# Designing a nanobody against a YdeI/OmpD-associated family protein

The target is a YdeI/OmpD-associated family protein from Chloroflexota.

Target sequence: MNNKLGQPVSDDLALAIQGNVQRLAMWRALRPSCQRGYVRLITEAKRPETRQRRIERVLKMTADYYQRHHQSHQETLKSSKIAS

Starting nanobody, numbered sequentially along the chain: QVQLVESGGGLVQAGGSLRLSCAASGFTFSVWRMEWYRQAPGKEREGVASISASGHGTRYADSVKGRFTISRDNAKNTVYLQMNSLKPEDTAVYYCNVLGRDSGGYFDDYWGQGTQVTVSA

Computed backbone of the complex, before any changes:
């Protein structure tokens, strides 16, 4: 699995994303700098348990980014249709 | 105010060598990973080389592996790209990069102005 600049993500992050359609969509919505920064946070962890916690944090930050930029627009559109 | 200034580009014959430099200011250079990218006309910007803060961890694009060497001097706040055995396919604008954090806690890029490398056949 590659980021938006064609660079591979870490294998363990790839497994966490590719097994879930919604996670994959949220990851793909990140701008390239965020994808690279989040991978770097994971790969710089030296201990396995720290690495796993950073994967979980990255998944959460990815979902938070998506909600701010994509899901709130969809919720706004659904609300405007109620008036009609 | 992060500043990255590339230099050392130019025109060189195939098989030749160039050494690029990137002078960095406005941040704590010694604790950040530095990278080189390049962009040929009509193509996407691509990663070329990457070096860890300590200078011990390096990565290269397959197309330049064995020919290019990234290094850094943390005392001079400078990152280098030694380019040997140059090919016409290496013709591009070369950019220095550091990945920083924006005010929202997400990541954003800082780029230099670029330096042109032209390799003639």

All the structures and binding outcomes described here are computed predictions, and none is an experimental measurement.

## D102E and F107Y

The first variant combines D102E and F107Y in the nanobody's CDR3 loop and ranks lower than the starting design. In the original, Asp102 forms a salt bridge with target Arg31. Phe107 lies against target Ser33, Cys34, Gly37, Tyr38 and Leu41, while its backbone hydrogen-bonds to Arg31 and Ser33.

The variant cannot be placed reliably on the target. Glutamate lengthens the acidic side chain, and tyrosine adds a hydroxyl to a ring in largely nonpolar surroundings, so either could be responsible. The starting sequence remains the working design.

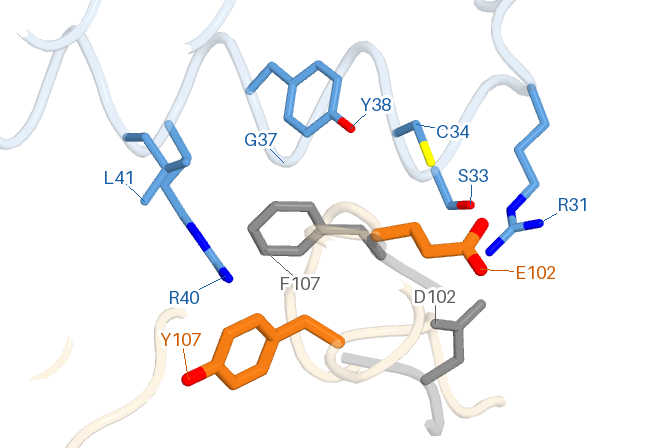
F107Y and D102E overlaid on the earlier pose near target Arg31, Tyr38 and Leu41, with old side chains in gray, new ones in orange and target residues in blue. These views use one predicted model apiece and draw its polar contacts as dashes; the text follows the consensus of the predictions, so the two can differ.

## R101I

Replacing Arg101 with isoleucine is expected to help. Neither residue makes a lasting contact with the target, and the differences appear elsewhere: binder Tyr106 gains contact with target His69, framework Tyr37 loses its hydrogen bond to target Arg36, and the side chain of binder Phe107 no longer rests on Ser33.

These shifts do not clearly explain the gain. Removing a positive charge may suit this arginine-rich site, or isoleucine may alter the shape of CDR3. R101I enters the working design.

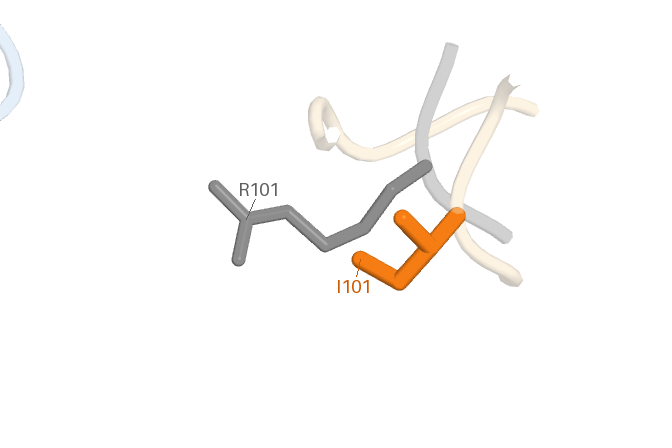
R101I with the old binder overlaid on the new pose, and no target residue near enough to be drawn.

## G100L and G104N

With G100L and G104N added, the nanobody ranks higher. Neither glycine has a steady partner on the target, and Leu100 finds none either, but Asn104 hydrogen-bonds to target Arg68. The backbone of binder Gly105 also gains a hydrogen bond to target Tyr38, and Asp108 takes over from Asp102 as the binder's salt-bridge partner for Arg31.

An asparagine amide is a good acceptor for arginine, and replacing glycines can limit a loop's flexibility. The benefit cannot be assigned to either substitution alone, and both are carried forward.

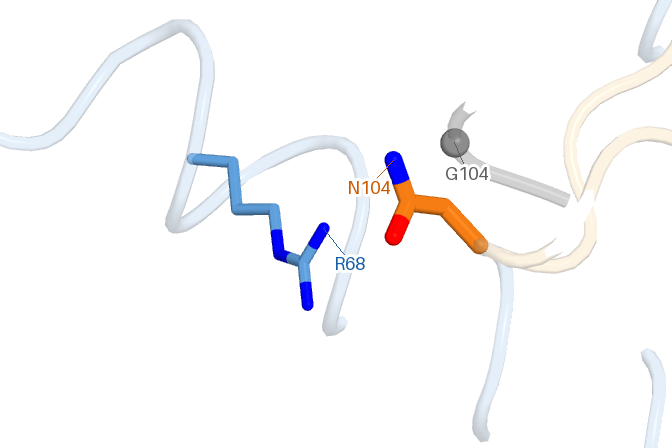
G104N beside target Arg68, with the old binder overlaid on the new pose.

## Y106N and F107M

The pair Y106N and F107M ranks far worse than the working design. Binder Tyr106 normally hydrogen-bonds to target Asp64 and leans on Tyr65 and Arg68, while its neighbor Phe107 covers target Gly37, Tyr38 and Leu41.

A small amide and a flexible thioether replace these adjacent rings, and no dependable binding arrangement emerges. The loss of shaped, nonpolar surface is a plausible cause, although the share of each position is unknown. Neither substitution is kept.

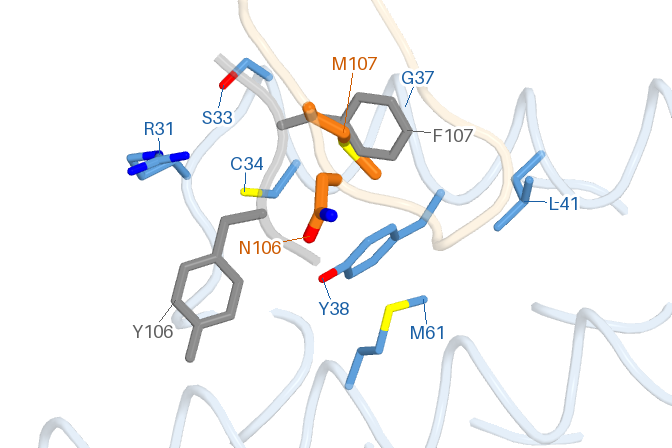
Y106N and F107M with nearby target residues, including Cys34, Tyr38, Leu41 and Met61.

## D108G

D108G is expected to hurt substantially. Glycine removes the carboxylate that pairs with Arg31, in a loop of the target, and the position of the whole nanobody becomes uncertain.

This single substitution suggests that the salt bridge is an important anchor, though the extra backbone freedom of glycine could also unsettle CDR3. The working design retains Asp108.

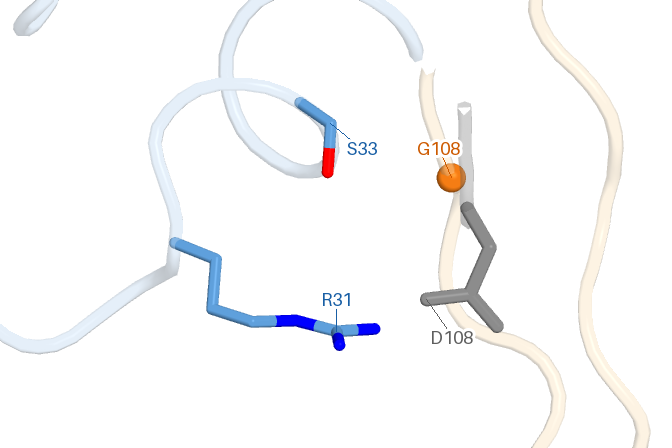
D108G next to target Arg31 and Ser33.

## F107T

The F107T variant is expected to be a much weaker binder. The phenylalanine ring lies over Gly37, Tyr38 and Leu41 on a target helix, where the glycine's lack of a side chain leaves room for a flat group to approach closely.

With threonine, the prediction settles on no convincing complex. Its short, partly polar side chain probably cannot cover the same surface, and Phe107 stays.

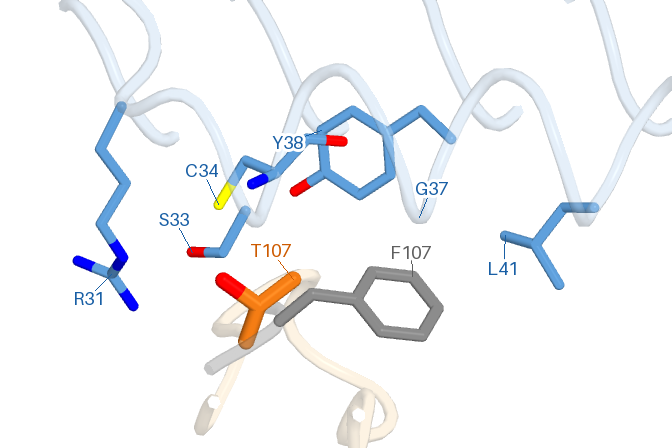
F107T overlaid on the earlier pose, facing target Gly37, Tyr38 and Leu41.

## F107W

Tryptophan at the same position, F107W, ranks far lower than phenylalanine. Trp107 preserves the backbone hydrogen bonds to target Arg31 and Ser33 and still touches Gly37 and Tyr38. However, it contacts Cys34 in place of Leu41, and binder Asn104 loses its hydrogen bond to target Arg68.

The larger ring appears to sit differently and disturb the neighboring part of CDR3, which suggests that aromatic character alone is insufficient. The substitution is discarded.

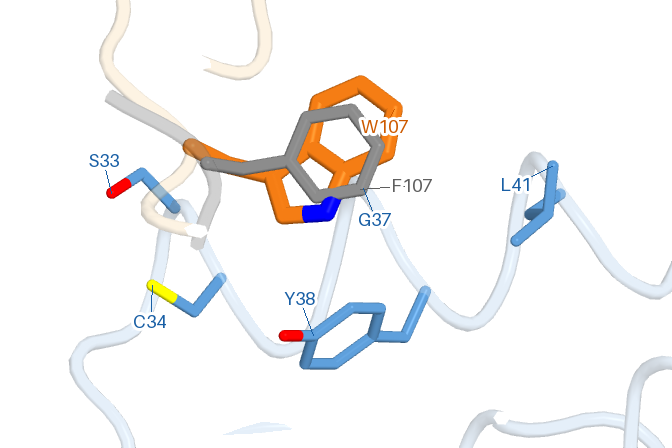
F107W among target Ser33, Cys34, Gly37, Tyr38 and Leu41.

## F107H

F107H also ranks much worse. Histidine offers a flat ring in place of the one covering target Gly37, Tyr38 and Leu41, yet the variant has no well-defined placement.

The imidazole is smaller than a phenyl ring, and its nitrogens are costly to bury without hydrogen-bond partners. Taken with threonine and tryptophan, this points to a site selective for both size and nonpolar character. Phe107 again remains.

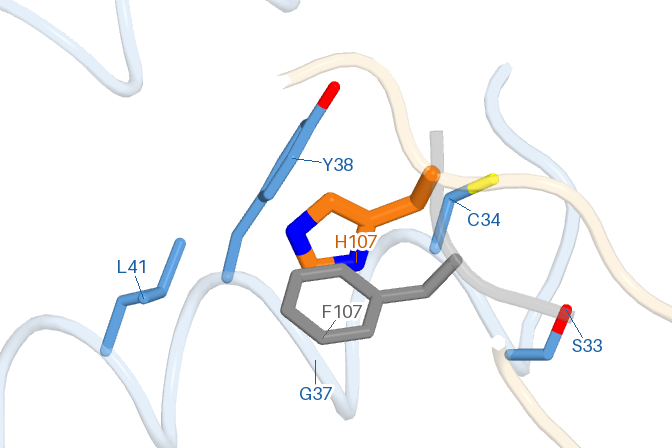
F107H with target Gly37, Tyr38, Leu41 and their neighbors.

## Y106W

Y106W leaves the ranking essentially unchanged. Binder Trp106 rests against target Tyr65 and Arg68 as tyrosine does, but gives up the hydrogen bond to Asp64.

That bond therefore seems dispensable, or else the broader ring compensates for it. Position 106 accepts an enlargement that position 107 does not, but with no predicted advantage the working design keeps tyrosine.

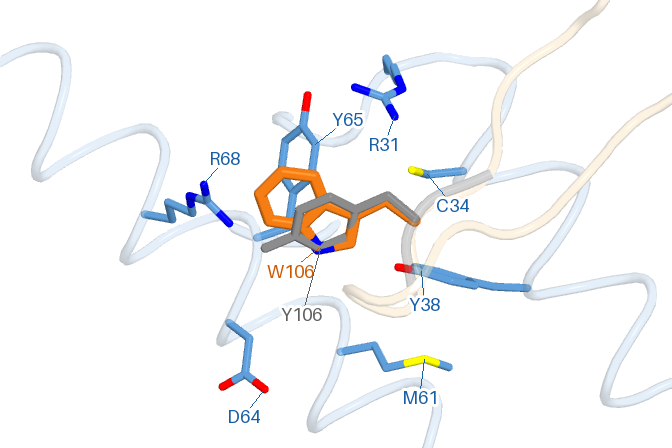
Y106W near target Asp64, Tyr65 and Arg68.

## G105W

The G105W variant ranks about level with the working design. Binder Trp105 maintains glycine's backbone hydrogen bond to target Tyr38 and extends its ring to Leu41, Arg57 and Met61. Binder Tyr106 also gains a hydrogen bond to the backbone of target Tyr65.

There is evidently room for a large side chain in the model, but added contact does not guarantee a better design. A cost in loop conformation may offset the new interactions. Gly105 is retained.

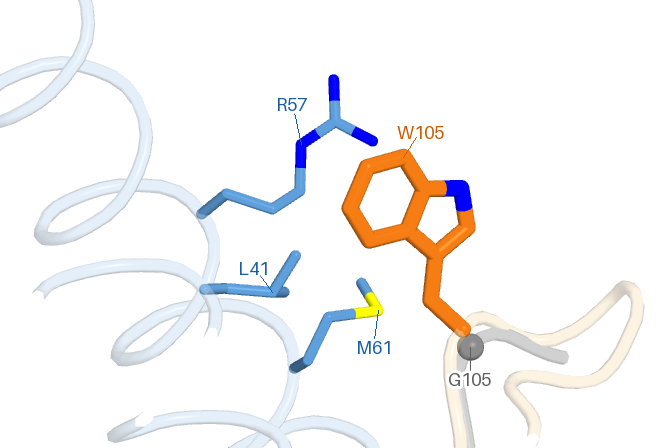
G105W beside target Leu41, Arg57 and Met61.

## G105I

Isoleucine in that place, G105I, is expected to hurt greatly. Whereas binder Gly105 holds its backbone against target Tyr38 through a hydrogen bond, the isoleucine variant yields no trustworthy arrangement.

Bulk alone is an unlikely explanation, since tryptophan is tolerated. Isoleucine branches at the beta carbon, directly beside the main chain, and may obstruct the backbone shape needed here. The working design is unchanged.

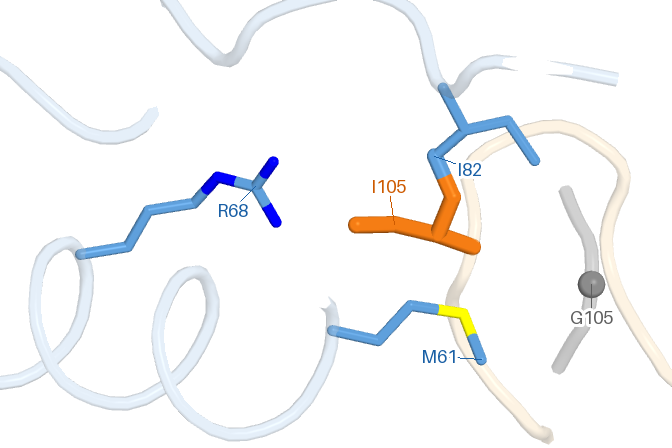
G105I with target Met61, Arg68 and Ile82.

## L99M

Despite being chemically conservative, L99M ranks far lower. Leu99, near the start of CDR3, fits against target Ser33, Arg36 and Arg40. Methionine keeps Ser33 and Arg36 but touches Gly37 instead of Arg40, and binder Gly105 loses its backbone hydrogen bond to Tyr38.

There are gains too: binder Tyr37 bonds to target Arg36, Asp102 pairs with Arg31, and Tyr106 reaches Met61. The contacts thus do not fully explain so large a drop, though leucine's compact, branched shape may seat the loop better. Leu99 stays.

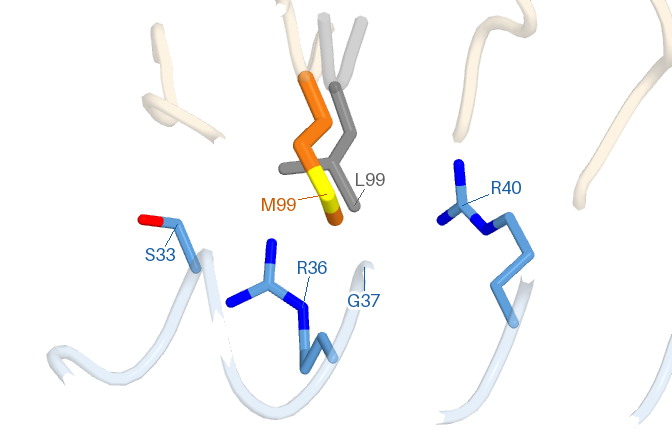
L99M among target Ser33, Arg36, Gly37 and Arg40.

## Y106S and D109E

Together, Y106S and D109E give what is expected to be a far weaker binder. Serine removes the ring that meets target Tyr65 and Arg68, and glutamate lengthens binder Asp109, which forms a salt bridge with target Arg36.

The resulting complex is too uncertain for its contacts to be read. Lost surface at position 106, a misplaced charge at 109, or both could account for it. Neither substitution is adopted.

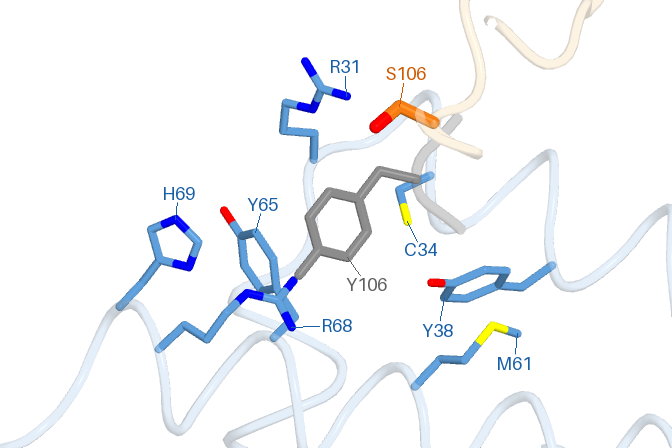
Y106S with surrounding target residues, including Cys34, Tyr65 and Arg68.

## Y106T

On its own, Y106T ranks better than the working design. Binder Thr106 abandons tyrosine's contacts with target Asp64 and Tyr65, nestling against Cys34 and hydrogen-bonding to Arg68. Binder Asn104 now bonds to Arg68 through the backbone instead of the side chain, and Phe107 gains contact with Cys34 while losing its backbone bond to Arg31.

Threonine's methyl group and hydroxyl plausibly suit a spot between a nonpolar cysteine and a charged arginine. A ring is therefore not required here, and the earlier serine and asparagine results may reflect their lack of that methyl or their accompanying substitutions. Y106T joins the working design.

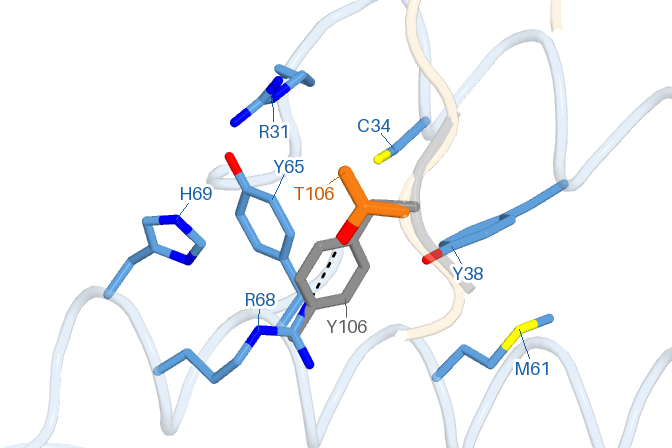
Y106T near target Cys34, Tyr65 and Arg68.

## G105S and T106P

Combining G105S with T106P ranks much lower. In the working design, binder Gly105 makes its backbone bond to target Tyr38, and Thr106 engages Cys34 and Arg68. The variant has no reliably predicted position on the target.

Proline removes the hydroxyl and constrains the main chain, while serine narrows the conformations open to position 105. Either could distort this stretch of CDR3, and both are set aside.

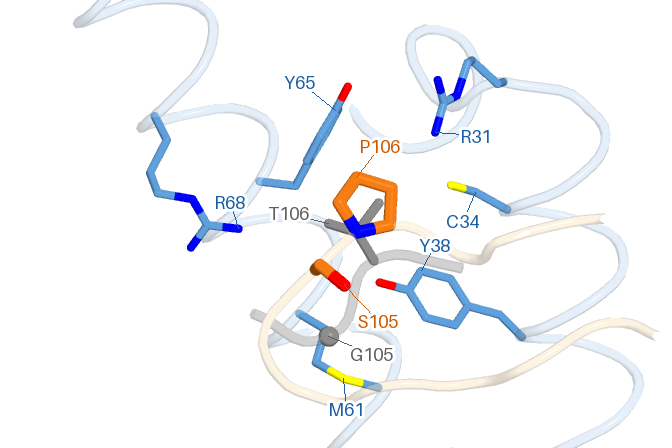
G105S and T106P with target Cys34, Tyr38, Arg68 and nearby residues.

## T106R

T106R is expected to hurt considerably. Binder Arg106 still touches target Cys34 and also reaches Tyr65, and Phe107 recovers its backbone bond to Arg31. However, threonine's hydrogen bond to target Arg68 gives way to a close approach between positive charges.

Because tyrosine and tryptophan both fit here, repulsion is a likelier cause than size. Thr106 is kept.

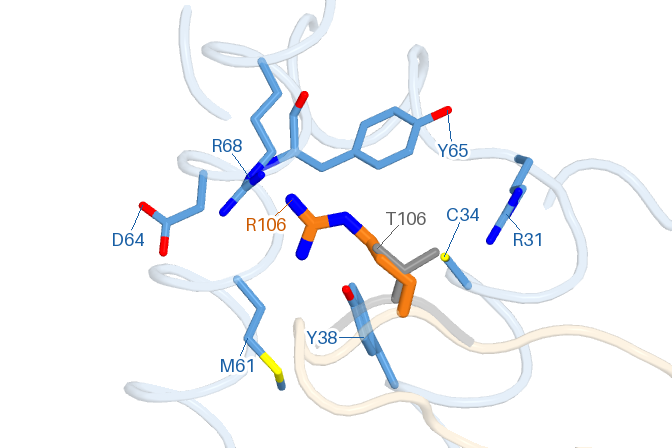
T106R near target Cys34, Tyr65 and Arg68.

## L99R

The L99R variant ranks far worse. Binder Leu99 sits against target Ser33, Arg36 and Arg40, and with arginine in its place the model finds no credible complex.

Leucine can lie along the hydrocarbon portions of those arginines, whereas another arginine would probably bring unfavorable charge between them. As with methionine, a poorer match in shape may also contribute. The working design keeps Leu99.

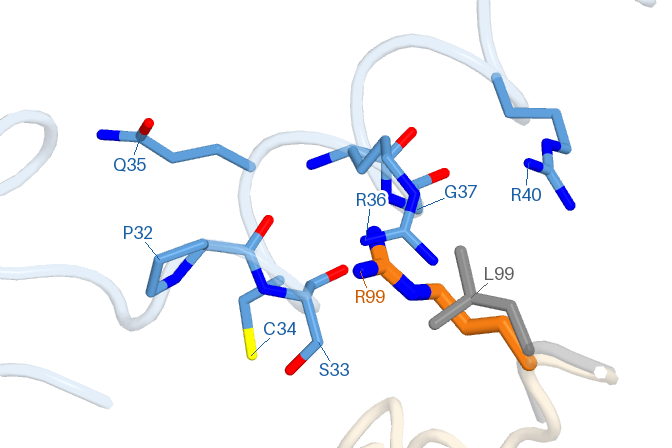
L99R overlaid on the earlier pose, near target Ser33, Arg36 and Arg40.

## What this target wants from a binder

The best design carries G100L, R101I, G104N and Y106T. It ranks far higher than the starting nanobody, although its predicted interface is only moderately confident.

Final sequence: QVQLVESGGGLVQAGGSLRLSCAASGFTFSVWRMEWYRQAPGKEREGVASISASGHGTRYADSVKGRFTISRDNAKNTVYLQMNSLKPEDTAVYYCNVLLIDSNGTFDDYWGQGTQVTVSA

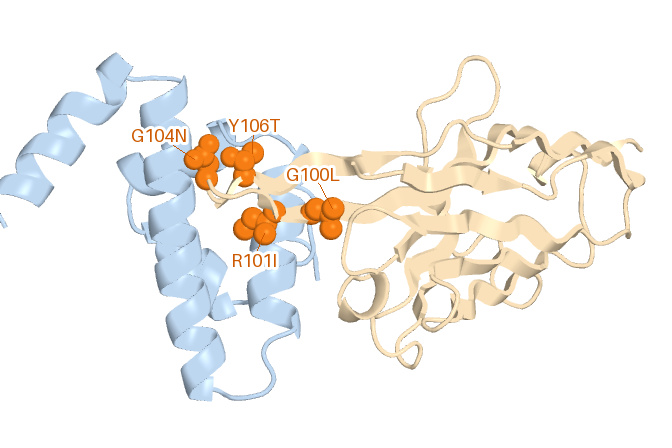
The whole final complex, with the target in pale blue, the binder in pale orange and the side chains that differ from the start as orange spheres.

The predictions favor a CDR3 that lays nonpolar side chains on the target's helical surface and offers acidic or neutral polar partners to its arginines. Binder Phe107 belongs over target Ser33, Cys34, Gly37, Tyr38 and Leu41, and Leu99 against Ser33, Arg36 and Arg40. Binder Asp108 pairs with target Arg31 and Asp109 with Arg36, though only Asp108 is tested alone. In CDR1, binder Glu35 pairs with target Arg40, and binder Arg33 with Glu44 despite lying close to Arg40; neither position is varied.

At binder position 106, threonine is preferred, meeting target Cys34 and Arg68, while tyrosine and tryptophan are workable. Position 105 should preserve its backbone bond to target Tyr38, as glycine and tryptophan do. Asn104 and Leu100 are favored as a pair, and isoleucine is preferred to arginine at 101 even without direct contact.

The predictions argue against positive charge at binder positions 99 and 106, methionine at 99, isoleucine at 105, loss of the aspartate at 108, and any smaller, larger or more polar replacement tried for Phe107.